# Edits to a minibinder against an M15 family metallopeptidase

Target, an M15 family metallopeptidase from Hyphomicrobiales: MTDLSTAMRAMIDQKFVASQRYKDQQHRANIEGAHADILEFGKRLVTRMRKQGVPLFILNCVRGEAAQEEYYRTGMSRAKYGQSAHNFGMAVDIIHGRKAYDLDRKSWDLLGHIGKEISVQAGIPITWGGDFISLWDPAHWELKEWRKMSQGLKPFP

Starting binder, a 64-residue minibinder: MTKEEFIELFKKNPIEFWKVYFSFVPPGDALIIQVEDANDDGDEEAFEKLMDEAYKKMMKKEGE

Modelled complex:
Amino acid sequence: MTDLSTAMRAMIDQKFVASQRYKDQQHRANIEGAHADILEFGKRLVTRMRKQGVPLFILNCVRGEAAQEEYYRTGMSRAKYGQSAHNFGMAVDIIHGRKAYDLDRKSWDLLGHIGKEISVQAGIPITWGGDFISLWDPAHWELKEWRKMSQGLKPFP
Amino acid sequence: MTKEEFIELFKKNPIEFWKVYFSFVPPGDALIIQVEDANDDGDEEAFEKLMDEAYKKMMKKEGE
Repeated sequence: MTDLSTAMRAMIDQKFVASQRYKDQQHRANIEGAHADILEFGKRLVTRMRKQGVPLFILNCVRGEAAQEEYYRTGMSRAKYGQSAHNFGMAVDIIHGRKAYDLDRKSWDLLGHIGKEISVQAGIPITWGGDFISLWDPAHWELKEWRKMSQGLKPFP
Repeated sequence: MTKEEFIELFKKNPIEFWKVYFSFVPPGDALIIQVEDANDDGDEEAFEKLMDEAYKKMMKKEGE
């Protein structure tokens, strides 16, 4: 309980939440053609945390071939083009507007917990990248059945 | 675009700046957040250094 309170406080930035910079961040990601469920999930997580003074935003959603190849080349993703939920608009990366990825483990774990609660409440099955075994990816959220859902679809160009 | 135009765009229209910059640089790259932090903090020396790094990165990617 005390650790969860500390984890939340470490992410709070009320001044930044009120800033124009944070408002502009709400438009940063390419969401064109993204699945409605992952967008609803992302909106709920961002909104819930903003109400607590934590300025989360969606950094990345739809990722096409060029971007995915660069992610793979640089080690930001273990997936090649067509093998990531982002290539089908079925994932979002959500980070802190000031700290970016630089949150301590307990803060990330708190966000993982809250995102799982939102998944249940919204009826949107989700896999959290913080539970990945091979590459810990705590900013990452994807639709749980994205591989089945994307069968027969072309990945975004 | 020139470095001066790049800096002017950053300051006047952040949304358009992001569209231009991230058409060349992967969206997961955190350098621009550091530039924005330096600008907000009034750290002119850090801002100049980080902005120069961002401009060079974009120009390198554009030439690829």

The target site comprised helical residues R21, D24, Q25, A67, E70, Y71, R73 and T74, strand residues F57, L59, I95 and H96, and loop residues R28, M76, G97, R98, A100 and Y101. All structures and binding changes described here were computational predictions, not observations.

Each trial edited the best design so far, the incumbent, and was compared with it. The first incumbent was the starting binder, which could not be placed reliably on the target.

## 1. P27→E

With P27→E in a binder loop, binding was expected to decrease. The edit exchanged a rigid proline for a flexible, acidic residue, but neither version docked convincingly, so contacts could not explain the decline. The edit was dropped.

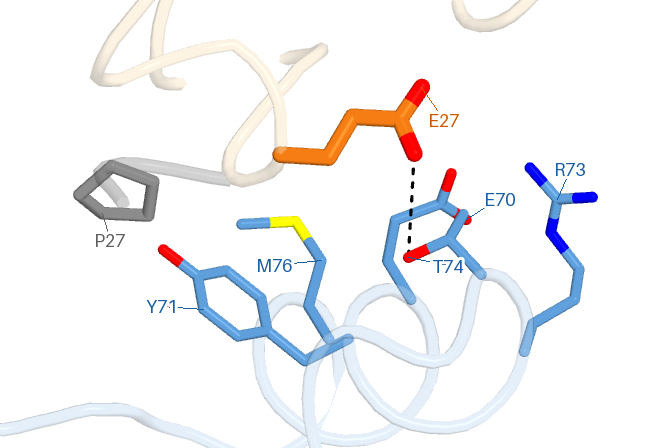
P27→E near target E70, Y71 and R73, with the old binder overlaid on the new pose, the old side chain gray, the new one orange and target residues blue. In every panel, a dashed line is a polar contact in that particular model; the description keeps to bonds found in a majority of the models.

## 2. P27→M and E36→D

With P27→M and E36→D, the binder's predicted hold loosened. The loop gained a hydrophobic methionine and an acid in helix 3 was shortened. Placement remained uncertain, leaving the cause unresolved, and neither edit was kept.

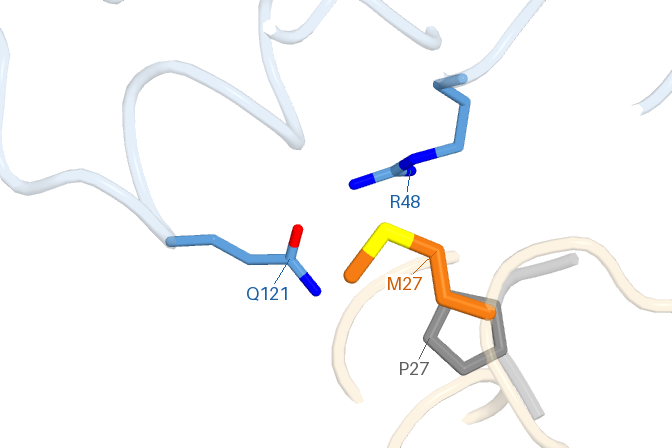
P27→M near target R48 and Q121, with the old binder overlaid on the new pose.

## 3. D40→Y

The computed effect of D40→Y on affinity was detrimental. An aromatic ring replaced an acid in binder helix 3, again without a dependable binding mode to interpret. The starting binder remained the incumbent.

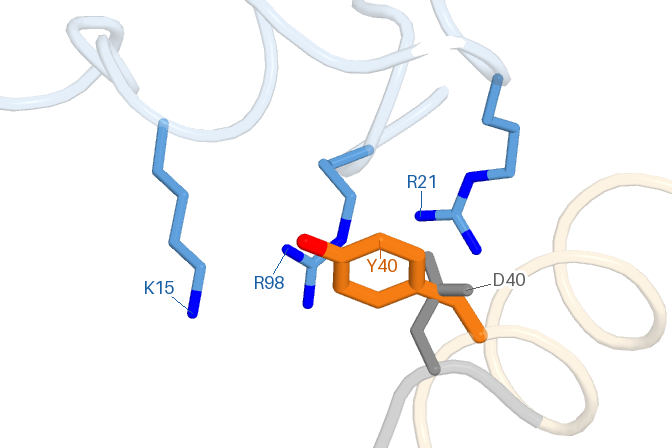
D40→Y with target K15, R21 and R98.

## 4. D37→N

The effect of D37→N on predicted binding was strongly favorable. Where the aspartate version had no reliable placement, binder N37 in helix 3 hydrogen-bonded to target R21 and R98, bonded to the R98 backbone and lay against that residue.

Charge alone would have suggested aspartate beside arginines. Asparagine, however, can donate hydrogen bonds as well as accept them, which may have suited a spot offering both arginine donors and backbone carbonyls. This variant became the incumbent.

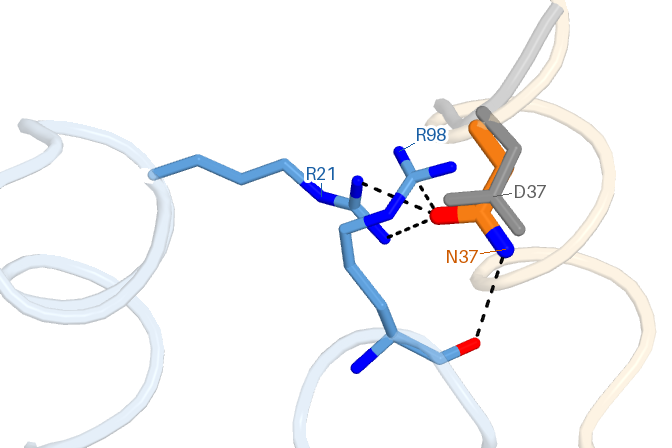
D37→N with target R21 and R98.

## 5. G28→N and I33→F

Once G28→N and I33→F were introduced, binding was expected to fall sharply. The backbone of binder loop residue G28 had hydrogen-bonded to target Y71 and Y101, whereas asparagine only rested against Y101. In helix 3, binder I33 had contacted target F57, R98 and A100, with a backbone hydrogen bond to R21. Phenylalanine exchanged R98 for I95 and lost that bond.

New contacts, including a salt bridge from binder E36 to target R28, did not compensate. Added bulk at either position could have been responsible, and both edits were discarded.

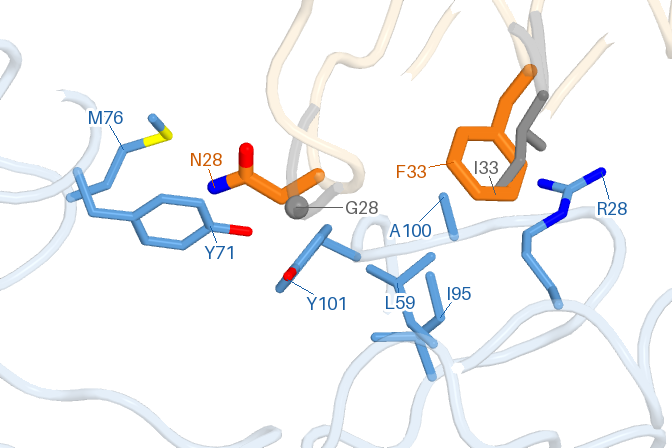
I33→F and G28→N with target residues including Y71, I95, A100 and Y101.

## 6. P27→S and D29→A

With P27→S and D29→A, the modelled hold tightened. Binder P27 had touched target Y71 and made a backbone hydrogen bond to R28. Serine gave up that bond, kept Y71, and added packing and a hydrogen bond with target E70. In helix 3, binder D29 had only grazed target R28 and M76, whereas alanine settled against L59.

Binder P26 shifted from target Y71 to A67, and binder W18 left target D24 and Q25. A hydroxyl beside an acid and a methyl beside a leucine were both plausible gains, but their contributions could not be separated. Both edits joined N37 in the new incumbent.

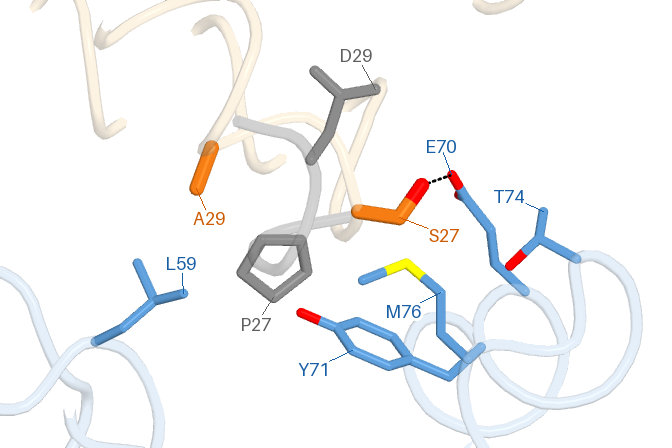
P27→S and D29→A near target L59, E70 and Y71, with the old binder overlaid on the new pose.

## 7. Y55→W

No appreciable effect on affinity was expected from Y55→W. Neither aromatic residue at this position in binder helix 4 engaged the target consistently, which probably explained the tolerance. The incumbent was retained.

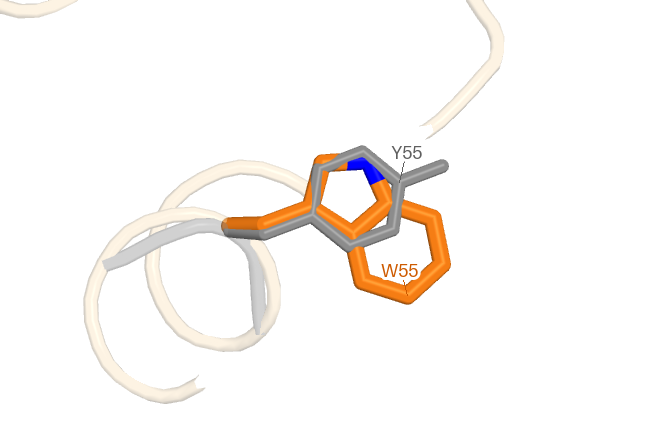
Y55→W, with no target residue near enough to draw.

## 8. I15→V and E45→K

The effect of I15→V and E45→K on computed binding was neutral. In binder helix 2, the smaller valine preserved isoleucine's contact with target D24. The charge reversal in helix 4 involved no lasting target contact before or after. Neither edit was carried forward.

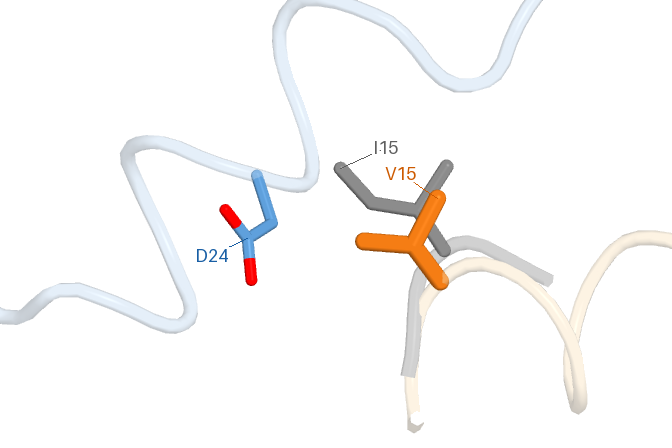
I15→V with target D24.

## 9. A46→E

After A46→E, binding was expected to stay about level with the incumbent. This position in binder helix 4 remained outside the interface. Binder S27 stopped packing against target E70, at no evident cost. The edit was not adopted.

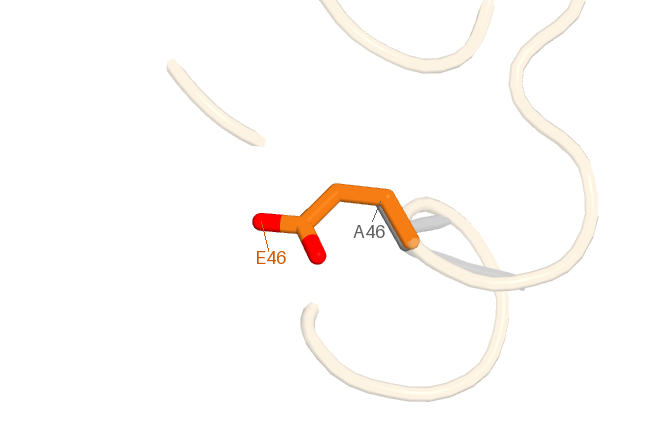
A46→E, with no target residue within drawing range.

## 10. S27→Y and I33→H

With S27→Y and I33→H, the predicted hold loosened greatly. Binder Y27 lay against target Y71 and T74 but lacked serine's hydrogen bond to E70. Binder H33 retained target F57 and A100 while losing R98 and the backbone bond to R21.

A polar ring may have fitted the nonpolar patch less well than isoleucine, although the loop edit could also have caused the loss. Extra contacts from binder I15 and W18 did not offset it, and the incumbent stood.

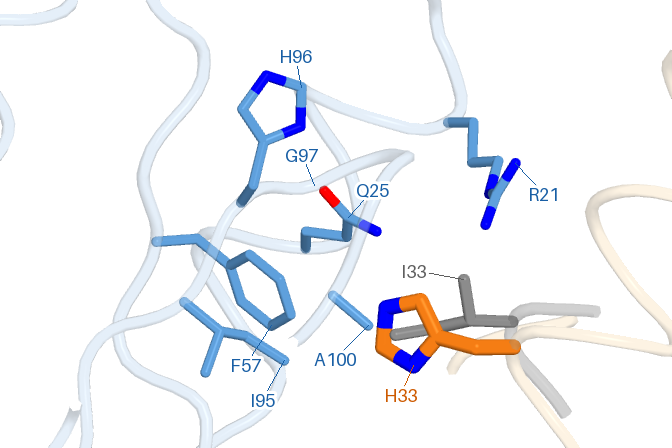
I33→H with target residues including R21, F57, I95 and A100.

## 11. N37→H

The modelled effect of N37→H on affinity was severely detrimental. Histidine still touched and hydrogen-bonded to target R98, and reached target F16. However, the bond to R21 disappeared, and the backbone partner changed from R98 to G97. Binder S27 also lost its packing, and binder I33 its bond to target R21.

This single edit suggested that hydrogen-bonding ability alone was insufficient: the larger ring apparently could not reproduce asparagine's geometry. N37 was retained.

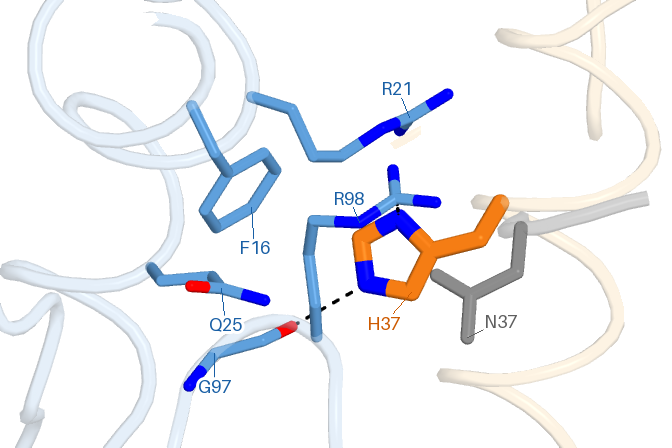
N37→H with target F16, R21, Q25, G97 and R98.

## 12. S27→Y and K61→F

The effect of S27→Y and K61→F on predicted binding was strongly detrimental. Binder Y27 contacted target E70, Y71 and M76 without serine's hydrogen bond. In helix 4, binder K61 had formed a salt bridge with target E70, despite lying near the positive R73. Phenylalanine removed that like-charge pairing but merely leaned on E70.

Target E70 thus lost both polar partners, a likely cost that could not be assigned to either edit alone. Both were rejected.

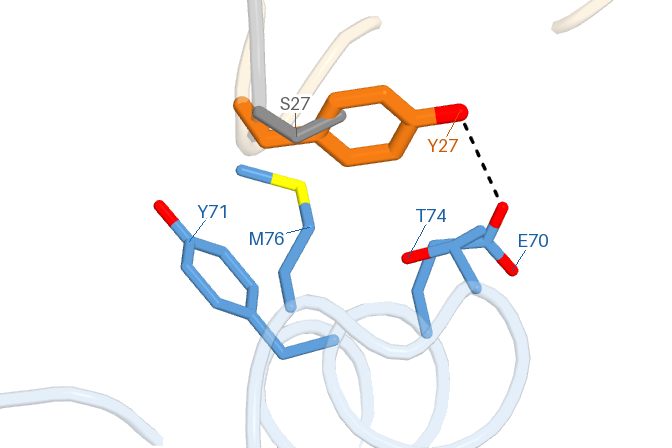
S27→Y with target E70, Y71, T74 and M76.

## 13. I15→M and D40→N

Once I15→M and D40→N were made, binding was expected to decrease. Methionine maintained the contact with target D24. Binder D40 had formed a salt bridge with target R21, which neutral asparagine scarcely reached, and binder I33 and E36 also lost interactions with that arginine. The missing charge was the likelier cause, though it was not tested alone. The incumbent was unchanged.

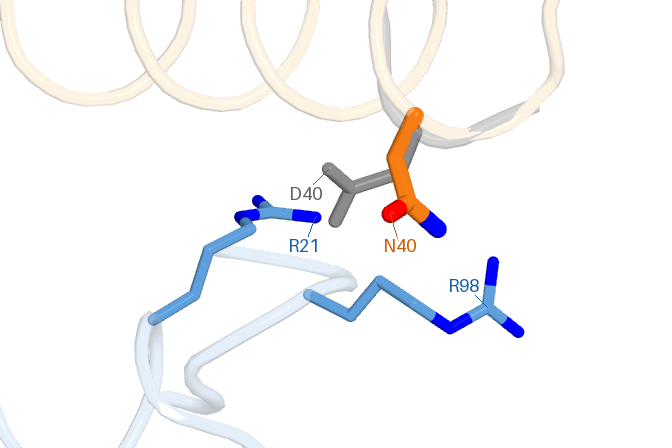
D40→N with target R21 and R98.

## 14. W18→F and I33→F

With W18→F and I33→F, the computed hold weakened markedly. In binder helix 2, phenylalanine lay against target R28 as tryptophan had. Binder F33 kept target F57 and A100 and added I95 and G97, but again lost R98 and the backbone bond to R21. The recurrence suggested that a ring fitted poorly at position 33, although another edit accompanied it each time. The variant was discarded.

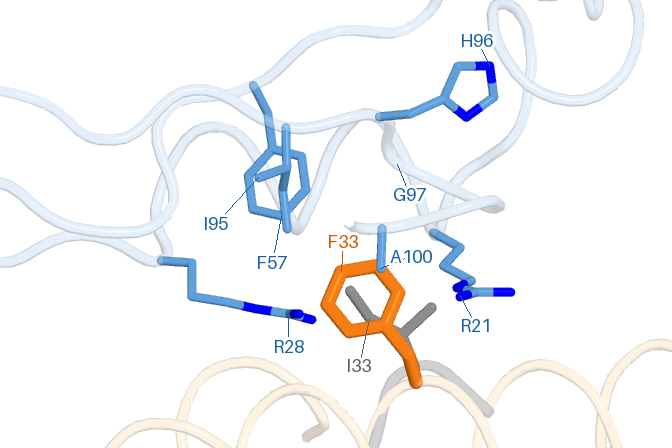
I33→F with target residues including R21, F57, I95, G97 and A100.

## 15. E53→K

E53→K had essentially no predicted effect on affinity. Neither residue at this position in binder helix 4 held a target contact. The backbone bond from binder I33 to target R21 disappeared here too, suggesting that its loss alone did not explain the earlier declines. The incumbent was kept.

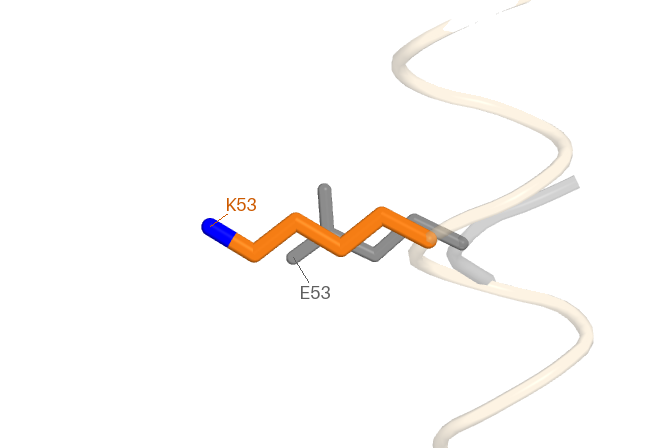
E53→K, with no target residue close enough to show.

## 16. W18→Y and D41→Y

The effect of W18→Y and D41→Y on modelled binding was detrimental. Binder Y18 preserved the contact with target R28. In helix 3, binder D41 had formed a salt bridge with target R98, which tyrosine only brushed.

Binder D40 picked up a bridge to target R98, while target E70 lost its bridge to binder K61 and gained a backbone bond from binder S27. The lost charge pairs may have outweighed these replacements. Neither edit was isolated or retained.

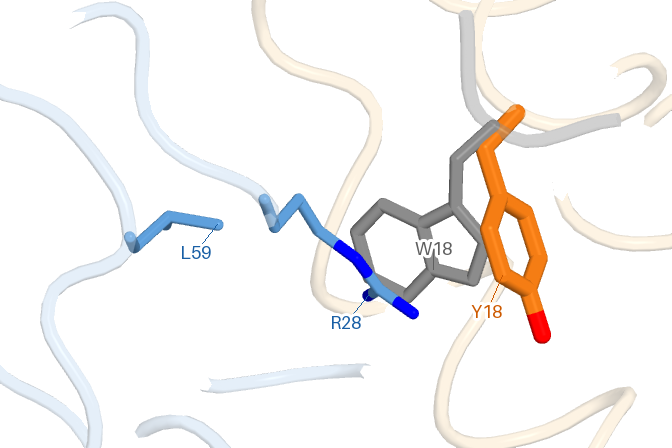
W18→Y with target R28 and L59.

## 17. F22→I and N37→G

With F22→I and N37→G, binding was expected to decline. In helix 2, binder F22 had rested on target R28, a contact isoleucine did not sustain. Glycine, lacking a side chain, forfeited the hydrogen bonds of binder N37 to target R21 and R98. Either loss could have mattered, and the contacts did not establish why the decline was smaller than with N37→H. Both edits were dropped.

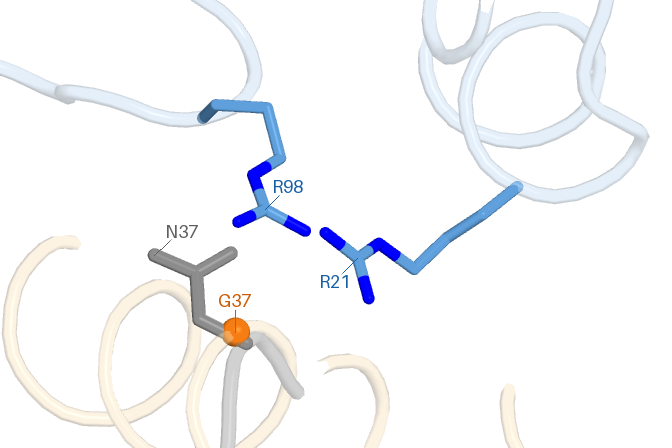
N37→G with target R21 and R98.

## Final design and target preferences

The best design came from trial 6 and carried P27→S, D29→A and D37→N. Its interface was modelled with confidence, and its predicted binding was far better than that of the starting binder.

Final binder: MTKEEFIELFKKNPIEFWKVYFSFVPSGAALIIQVENANDDGDEEAFEKLMDEAYKKMMKKEGE

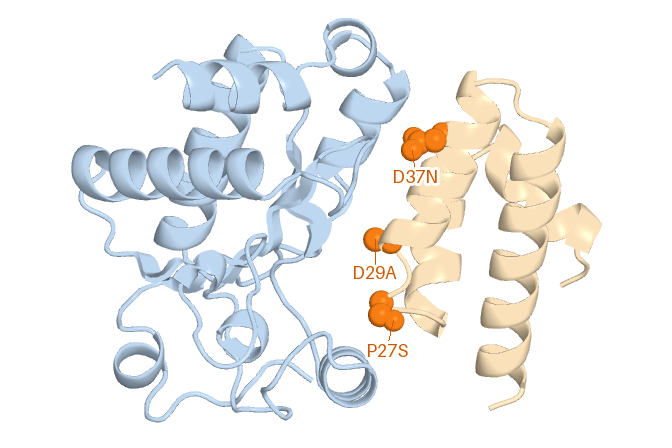
The final complex, with the target pale blue, the binder pale orange and side chains that differ from the start as orange spheres.

The predictions favored an interface built on binder helix 3. The clearest preference was for asparagine at position 37, a compact, neutral amide linking target R21 and R98. Acids surrounded it, with binder E36 and D40 pairing with target R21, and binder D41 with target R98. Branched, nonpolar binder I33 covered target F57 and A100.

Serine at binder position 27 and alanine at 29 were favored as a pair, placing a small hydrogen-bond donor at target E70 and a small nonpolar group at target L59. Binder K61 supplied a positive charge to E70, and the aromatic binder residues W18 and F22 lay against target R28.

The predictions argued against aspartate or histidine at binder position 37. Less directly, through paired edits, they disfavored glycine there, rings at 33, tyrosine at 27, and removal of the charges at 40, 41 or 61. Valine at 15 and the edits tried outside the interface at 45, 46, 53 and 55 were tolerated but offered no predicted gain.